# Shaping a nanobody against a DUF4265 protein

The target is a DUF4265 domain-containing protein from Micromonosporaceae, and this sequence may cover just one of its domains.

Target: MHYVHVEAVRWIDEDWPGWVEVHLNEADGTVVSLIDKVPVFDDADRLAPGVEFPVGLEFPCDVLEWARDQVGNRLAVIRLHFSVEDENGRTIFTVGASTLTSRP

Starting nanobody: EVQLVESGGGLVQAGGSLRLSCAASGFLSGILATTWYRQAPGKEREWVAAITRGGLLHYADSVKGRFTISRDNSKNTVYLQMNSLKPEDTAVYYCNVLRKLPSGDYVDYWGQGTQVTVSS

A model of the two together, with the target as the first chain:
């Protein structure tokens, strides 16, 4: 299972179930805004009331392909789990391989 | 489809305890949270306690310290342990499952409700 590092940056709505804005950094420097209900992002009890932002999260994704940039850095084309989208409906992003982790 | 079967309601004296159960079956992928709600006569339905897919526990202020939500993943069942019950806890208690579909849509599934009556 692959996970991408993302950061929760603010509450949109603290009332149950909660809505949060999460940032994903693409390899080209683009900061992607993802807004969804807290239970989508929080699988490790990191987004309790009163938490100070930013909060690092590991979010599940599928790696669709591996690539390299012009200078040879490894990249990954990923699809986010839970149908999480940016403001334009995108679910597929290109990230640096260093932002990914694997778990058994 | 998700099906919910609730149990554990009844009549109890103030200061007593009850344990509610909500057993889920069917397609259980994409479940974000299981929540207990309650509705007293003449009042709007209100949330009481919730457990998220990540195990985060939430409680309304009115029940903190008295109610405990828990989950047994081997049985796909969520429990609400209600201690130190008060007459104001009298309500129909509903189990809710919040699911996110592959389409990105959210769906709420509801149980039939179970009556909890706390006598003074």

The site combines nonpolar side chains (W16, P17, W19, P39, V40, F82) with charged ones, including D36, K37 and an acidic loop carrying D42, D43 and D45. Both chains are numbered sequentially, with no antibody scheme.

Every structure and binding effect described here is computed rather than measured. Each mutant is built on the current lead and compared with it, beginning with the starting nanobody.

## The acidic loop and the W16 patch

What do L56K in CDR2 and G104H in CDR3 do together? They make a poorer predicted binder, so neither is kept. L56 rests against the target's D45, and lysine holds that contact while adding a salt bridge to D42. G104 only grazes the target's S83, whereas histidine hydrogen-bonds to its backbone and to E85. The binder's T52 loses the target's P39, but the contacts offer no clear explanation for the setback.

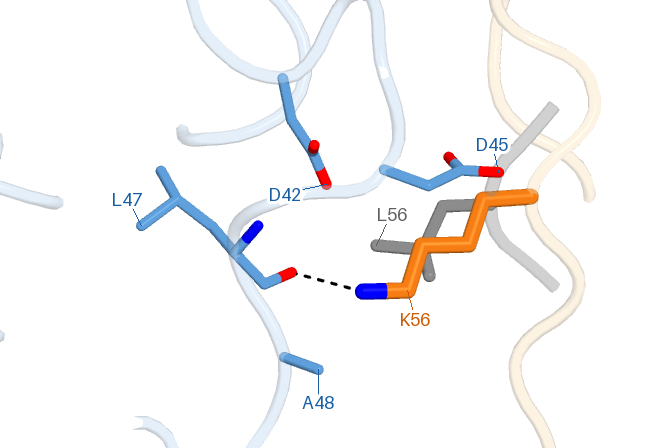
L56K near the target's D42 and D45, with the old side chain gray, the new one orange and target residues blue. These views use one predicted model apiece and draw its polar contacts as dashes; the text follows the consensus of the predictions, so the two can differ.

How does A33M in CDR1 fare? It is predicted to be deleterious and is set aside. Alanine touches only the target's W16, while methionine also reaches P17 and P39. The binder's R53 gains a salt bridge to the target's D43, but its T52 loses both W16 and P39, so methionine may be displacing a neighbor as much as filling a gap.

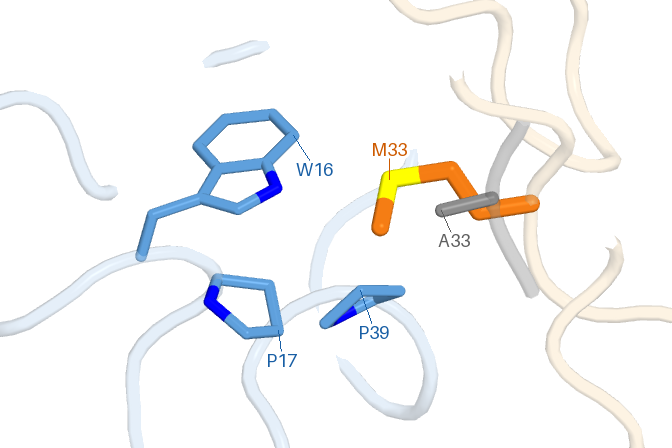
A33M with the target's W16, P17 and P39.

What if A33M comes with G54Y in CDR2? This mutant is a better predicted binder and becomes the current lead. M33 makes the same contacts as before. Where glycine hardly reached the target's D43, tyrosine lies against D42, D43 and F82 and hydrogen-bonds to the V40 backbone. Since A33M alone was deleterious, the tyrosine makes the difference, probably by offering both a broad ring and a hydrogen-bonding group.

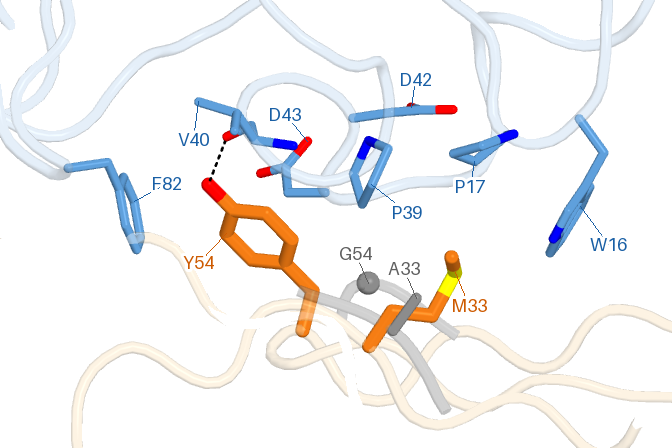
G54Y and A33M among the target's W16, P17, P39, V40, D42, D43 and F82.

## Across the site from K37 to D45

What happens with L98E in CDR3? The replacement is predicted to be beneficial and joins the lead. Leucine makes only glancing contact with the target's K37 and P39, but glutamate forms a salt bridge with K37. Giving that lysine an opposite charge is the likely source of the gain. Nearby packing shifts too: the binder's L32 and T52 pick up the target's P39, and Y54 trades F82 for V40.

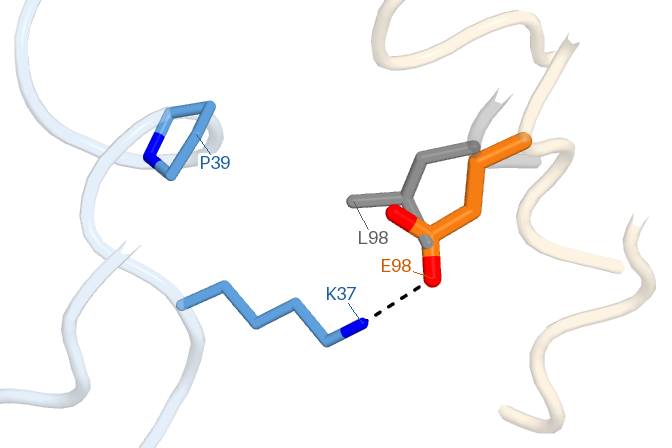
L98E beside the target's K37 and P39.

Does pairing R53M in CDR2 with S103R in CDR3 change anything? The pair is predicted to be neutral, and the lead stands. R53 leans on the target's F82, and methionine touches both F82 and V40. R103 meets the target's E85, which serine scarcely reached, but through packing and a backbone hydrogen bond, with no salt bridge. Losses may offset these gains, including the bond from the binder's K100 to the target's F82 backbone.

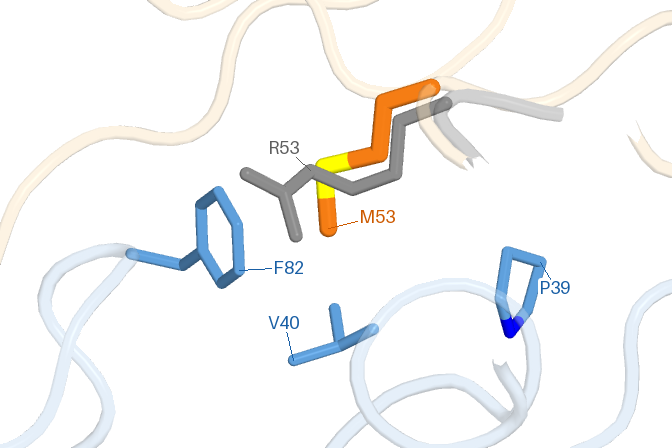
R53M near the target's P39, V40 and F82.

And L32F in CDR1 with Y54R? This is a much poorer predicted binder and is dropped. L32 spans the target's K37, P39, V40 and F82, while phenylalanine retains only P39 and V40. R54 forms a salt bridge with the target's D43 and a hydrogen bond to Y3, but gives up tyrosine's contacts with V40 and D42. Either replacement could be responsible, and the new charge pair does not rescue the mutant.

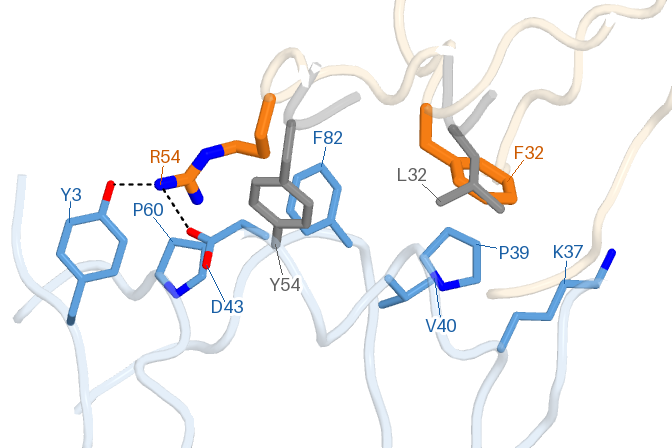
Y54R and L32F with the target's Y3, K37, P39, V40, D43 and F82.

How does R53M do alongside H58K, also in CDR2? The combination is predicted to be beneficial, and both replacements enter the lead. M53 keeps arginine's contact with the target's F82. H58 sits just at the edge of the target's W16 and D45, whereas lysine packs against W16 and forms a salt bridge with D45. Its greasy stem and charged tip plausibly suit those two neighbors, though neither replacement is tested alone.

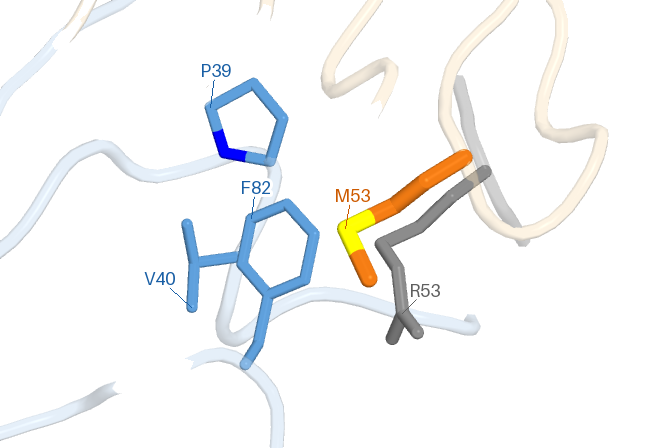
R53M beside the target's P39, V40 and F82.

## CDR3 and the D36 strand

Does V107I in CDR3 matter? It is predicted to be neutral and is not adopted. Neither valine nor isoleucine makes lasting contact with the target, so the extra carbon presumably has nothing to engage.

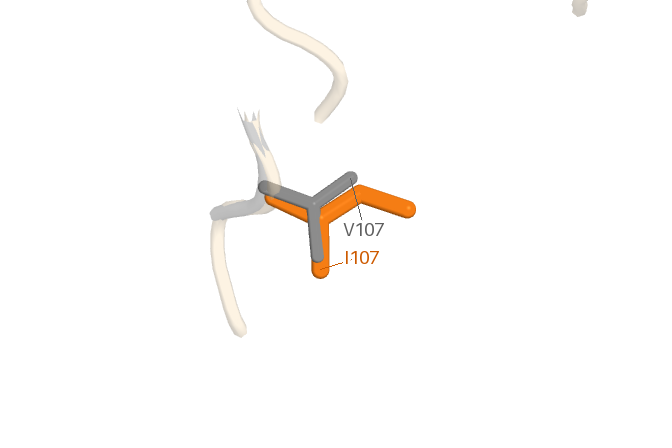
V107I, with no target residue close enough to draw.

What about G30A in CDR1 with Y106Q in CDR3? The result is a poorer predicted binder, leaving the lead unchanged. G30 brushes the target's F82, and alanine makes no stable contact. Y106 hydrogen-bonds to the target's D36 and packs against D36 and K37; glutamine bonds to both but loses the packing. The binder's L32 also slips off the target's K37, P39 and F82. Lost packing may be the cost, but it cannot be assigned to one replacement.

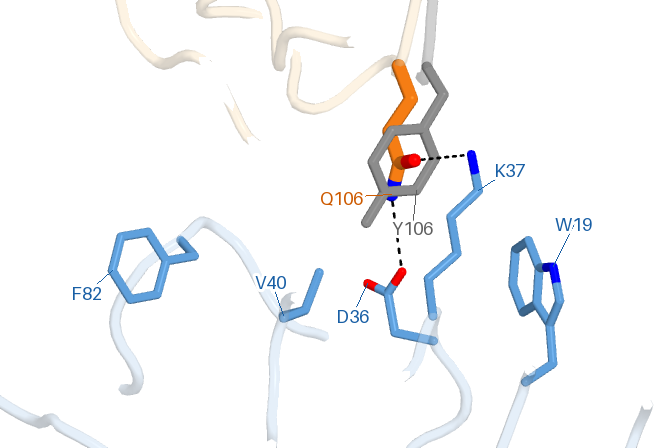
Y106Q with the target's W19, D36, K37, V40 and F82.

## CDR2 against V40 and F82

What does Y54M do by itself? It is predicted to be deleterious, so tyrosine stays. Methionine touches the target's D43 and P60, but loses the packing on V40 and D42 and the hydrogen bond to the V40 backbone. A flexible, nonpolar chain apparently cannot stand in for a ring that also donates a hydrogen bond.

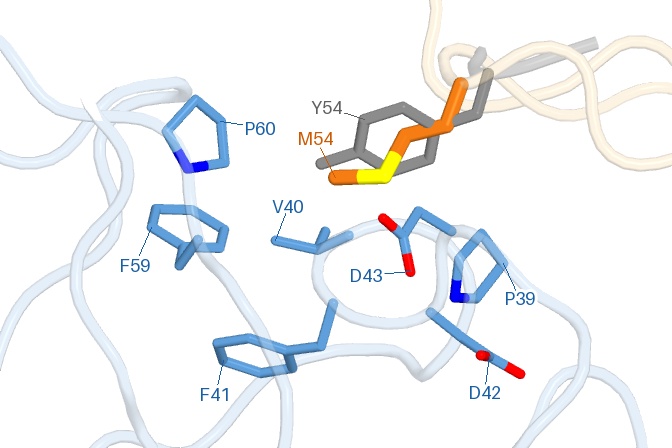
Y54M near the target's V40, D42, D43 and P60.

How do M53F and V107I perform together? They are predicted to be neutral, and neither is carried forward. Phenylalanine sits on the target's F82 just as methionine does, and I107 again stays clear of the target. Since V107I was neutral alone, position 53 appears to accept either nonpolar side chain.

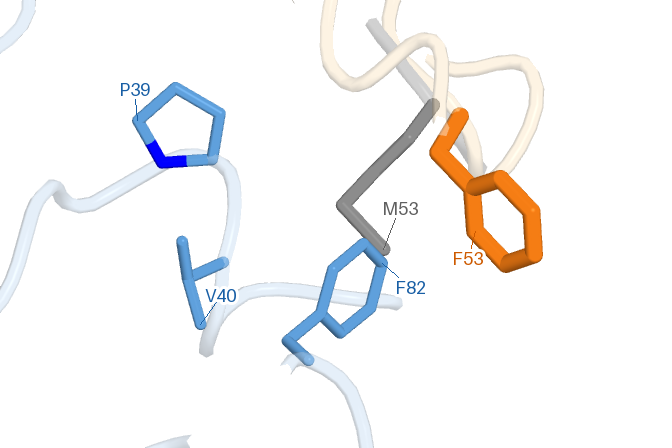
M53F beside the target's P39, V40 and F82.

What follows from Y54W with L56V? Predicted binding is about the same, so the lead holds. Tryptophan preserves the hydrogen bond to the target's V40 backbone, adds one to the P39 backbone, and packs against D42, D43, P60 and F82. Valine keeps leucine's contact with the target's D45 and adds A44. The binder's L32 meanwhile loses the target's K37 and F82. Like tyrosine, tryptophan is an aromatic hydrogen-bond donor, which may be why it is tolerated.

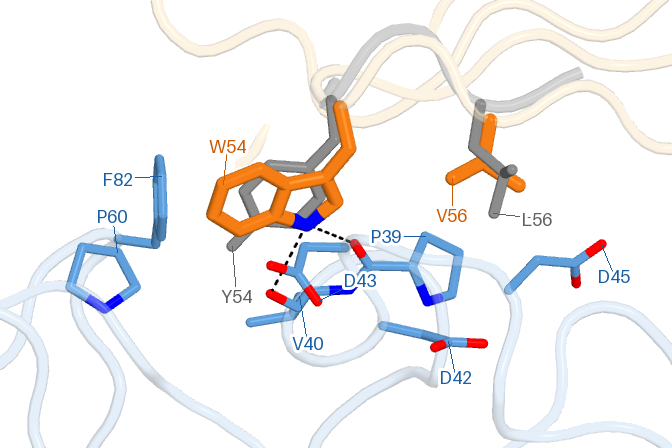
Y54W and L56V with the target's P39, V40, D42, D43, D45, P60 and F82.

## Around D36, V40 and F82

What is the effect of Y106R? It is predicted to be strongly deleterious and is discarded. Arginine forms a salt bridge with the target's D36 and bonds to the F82 backbone, but loses tyrosine's packing on D36 and K37. The binder's L32 also comes away from the target's K37, P39 and V40. The glutamine mutant showed similar losses, suggesting that the ring helps seat this part of the interface. Arginine also brings positive charge near the target's K37 and the binder's K100, which may add to the cost.

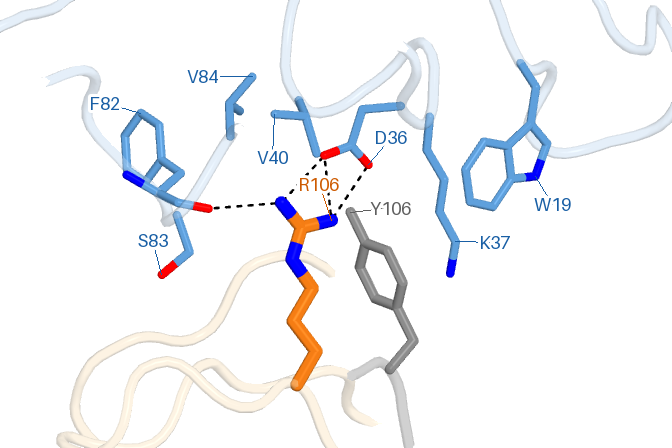
Y106R among the target's W19, D36, K37, V40 and F82.

What if Y54M is combined with L32I? The mutant is a poorer predicted binder and is not retained. M54 again touches the target's D43 and P60 without the V40 hydrogen bond. Isoleucine keeps leucine's contacts with the target's K37 and V40 but misses P39 and F82. Y54M was already deleterious alone, so the contribution of L32I is unclear.

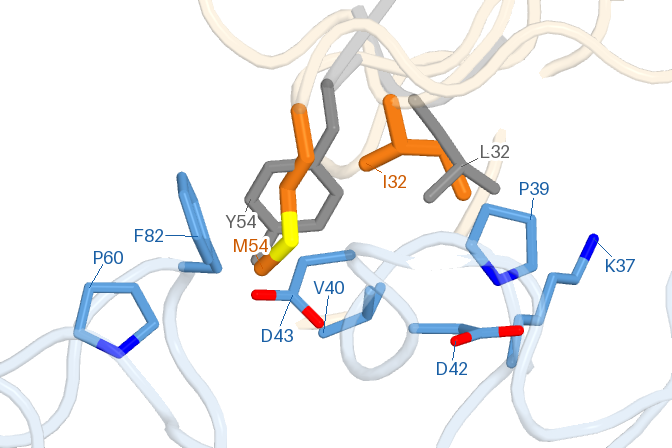
Y54M and L32I near the target's K37, P39, V40, D42, D43, P60 and F82.

How does L32Q fare with Y54F? Together they are predicted to be deleterious, and the lead stays as it is. Of leucine's partners on the target, glutamine keeps only V40. Phenylalanine packs against the target's D42, D43 and F82, but without a hydroxyl it loses the bond to the V40 backbone. That fits a role for the hydrogen bond, although the reduced packing at position 32 could also explain the outcome.

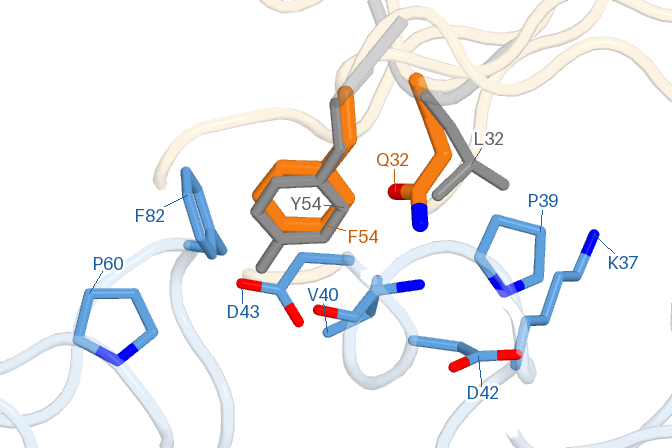
Y54F and L32Q with the target's K37, P39, V40, D42, D43 and F82.

What comes of Y54I with G104I? This is a far poorer predicted binder, and both replacements are left behind. I54 touches only the target's D43, losing V40 and D42. I104 reaches the target's W19, where glycine only grazed S83, and the binder's K100 loses its bond to the target's F82 backbone. Removing glycine might strain CDR3, but any such effect cannot be separated from the loss of tyrosine.

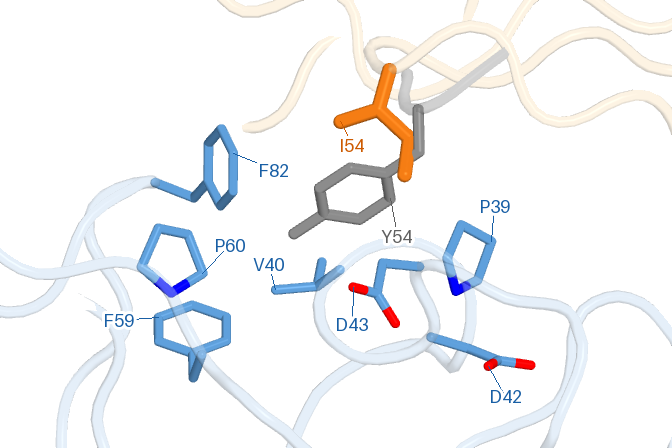
Y54I near the target's V40, D42, D43 and F82.

Does I31L in CDR1 make a difference? It is predicted to be neutral and is not taken up. Both isomers only skim the target's F82, and the binder's K100 loses its packing on the target's S83 at no evident cost.

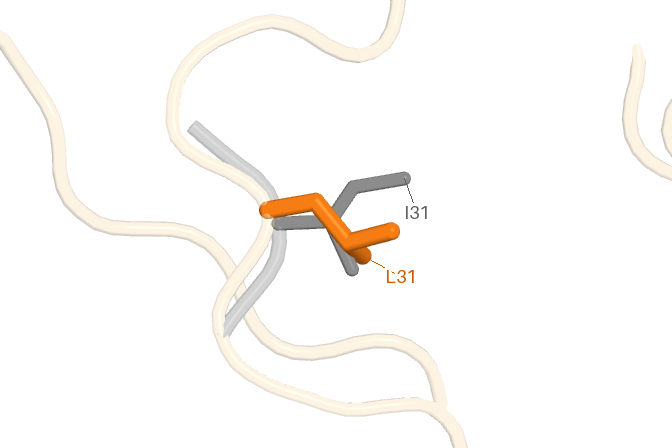
I31L, with no target residue near enough to be shown.

## What the target asks of a binder

The best design carries A33M, R53M, G54Y, H58K and L98E. It is a far better predicted binder than the starting nanobody, and its interface is modelled with confidence.

Final nanobody: EVQLVESGGGLVQAGGSLRLSCAASGFLSGILMTTWYRQAPGKEREWVAAITMYGLLKYADSVKGRFTISRDNSKNTVYLQMNSLKPEDTAVYYCNVERKLPSGDYVDYWGQGTQVTVSS

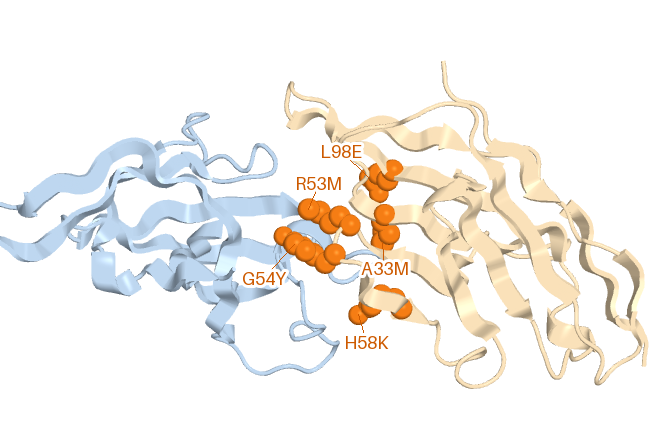
The whole final complex, with the target pale blue, the binder pale orange and side chains that differ from the start as orange spheres.

The predictions favor an aromatic hydrogen-bond donor, tyrosine or perhaps tryptophan, at binder position 54, where it reaches the target's V40 backbone. They also favor tyrosine at 106, against the target's D36 and K37. Leucine at 32 covers the target's K37, P39, V40 and F82 more fully than its alternatives, although those were tried only alongside other replacements.

Around these, the binder's M33, W47 and A50 cover the target's W16, and methionine or phenylalanine at 53 rests on F82. The favored charge pairs join binder E98 to target K37, binder K58 to target D45, and the never-varied binder K100 to target D36. Positions 31 and 107 seem indifferent to conservative changes.

The predictions argue against aliphatic side chains at 54, arginine at 106, and A33M without its tyrosine partner. Both mutants that replace G104 are also poorer predicted binders, though each has a second change. Above all, they discourage trading the packing around the target's K37, P39 and V40 for a new salt bridge.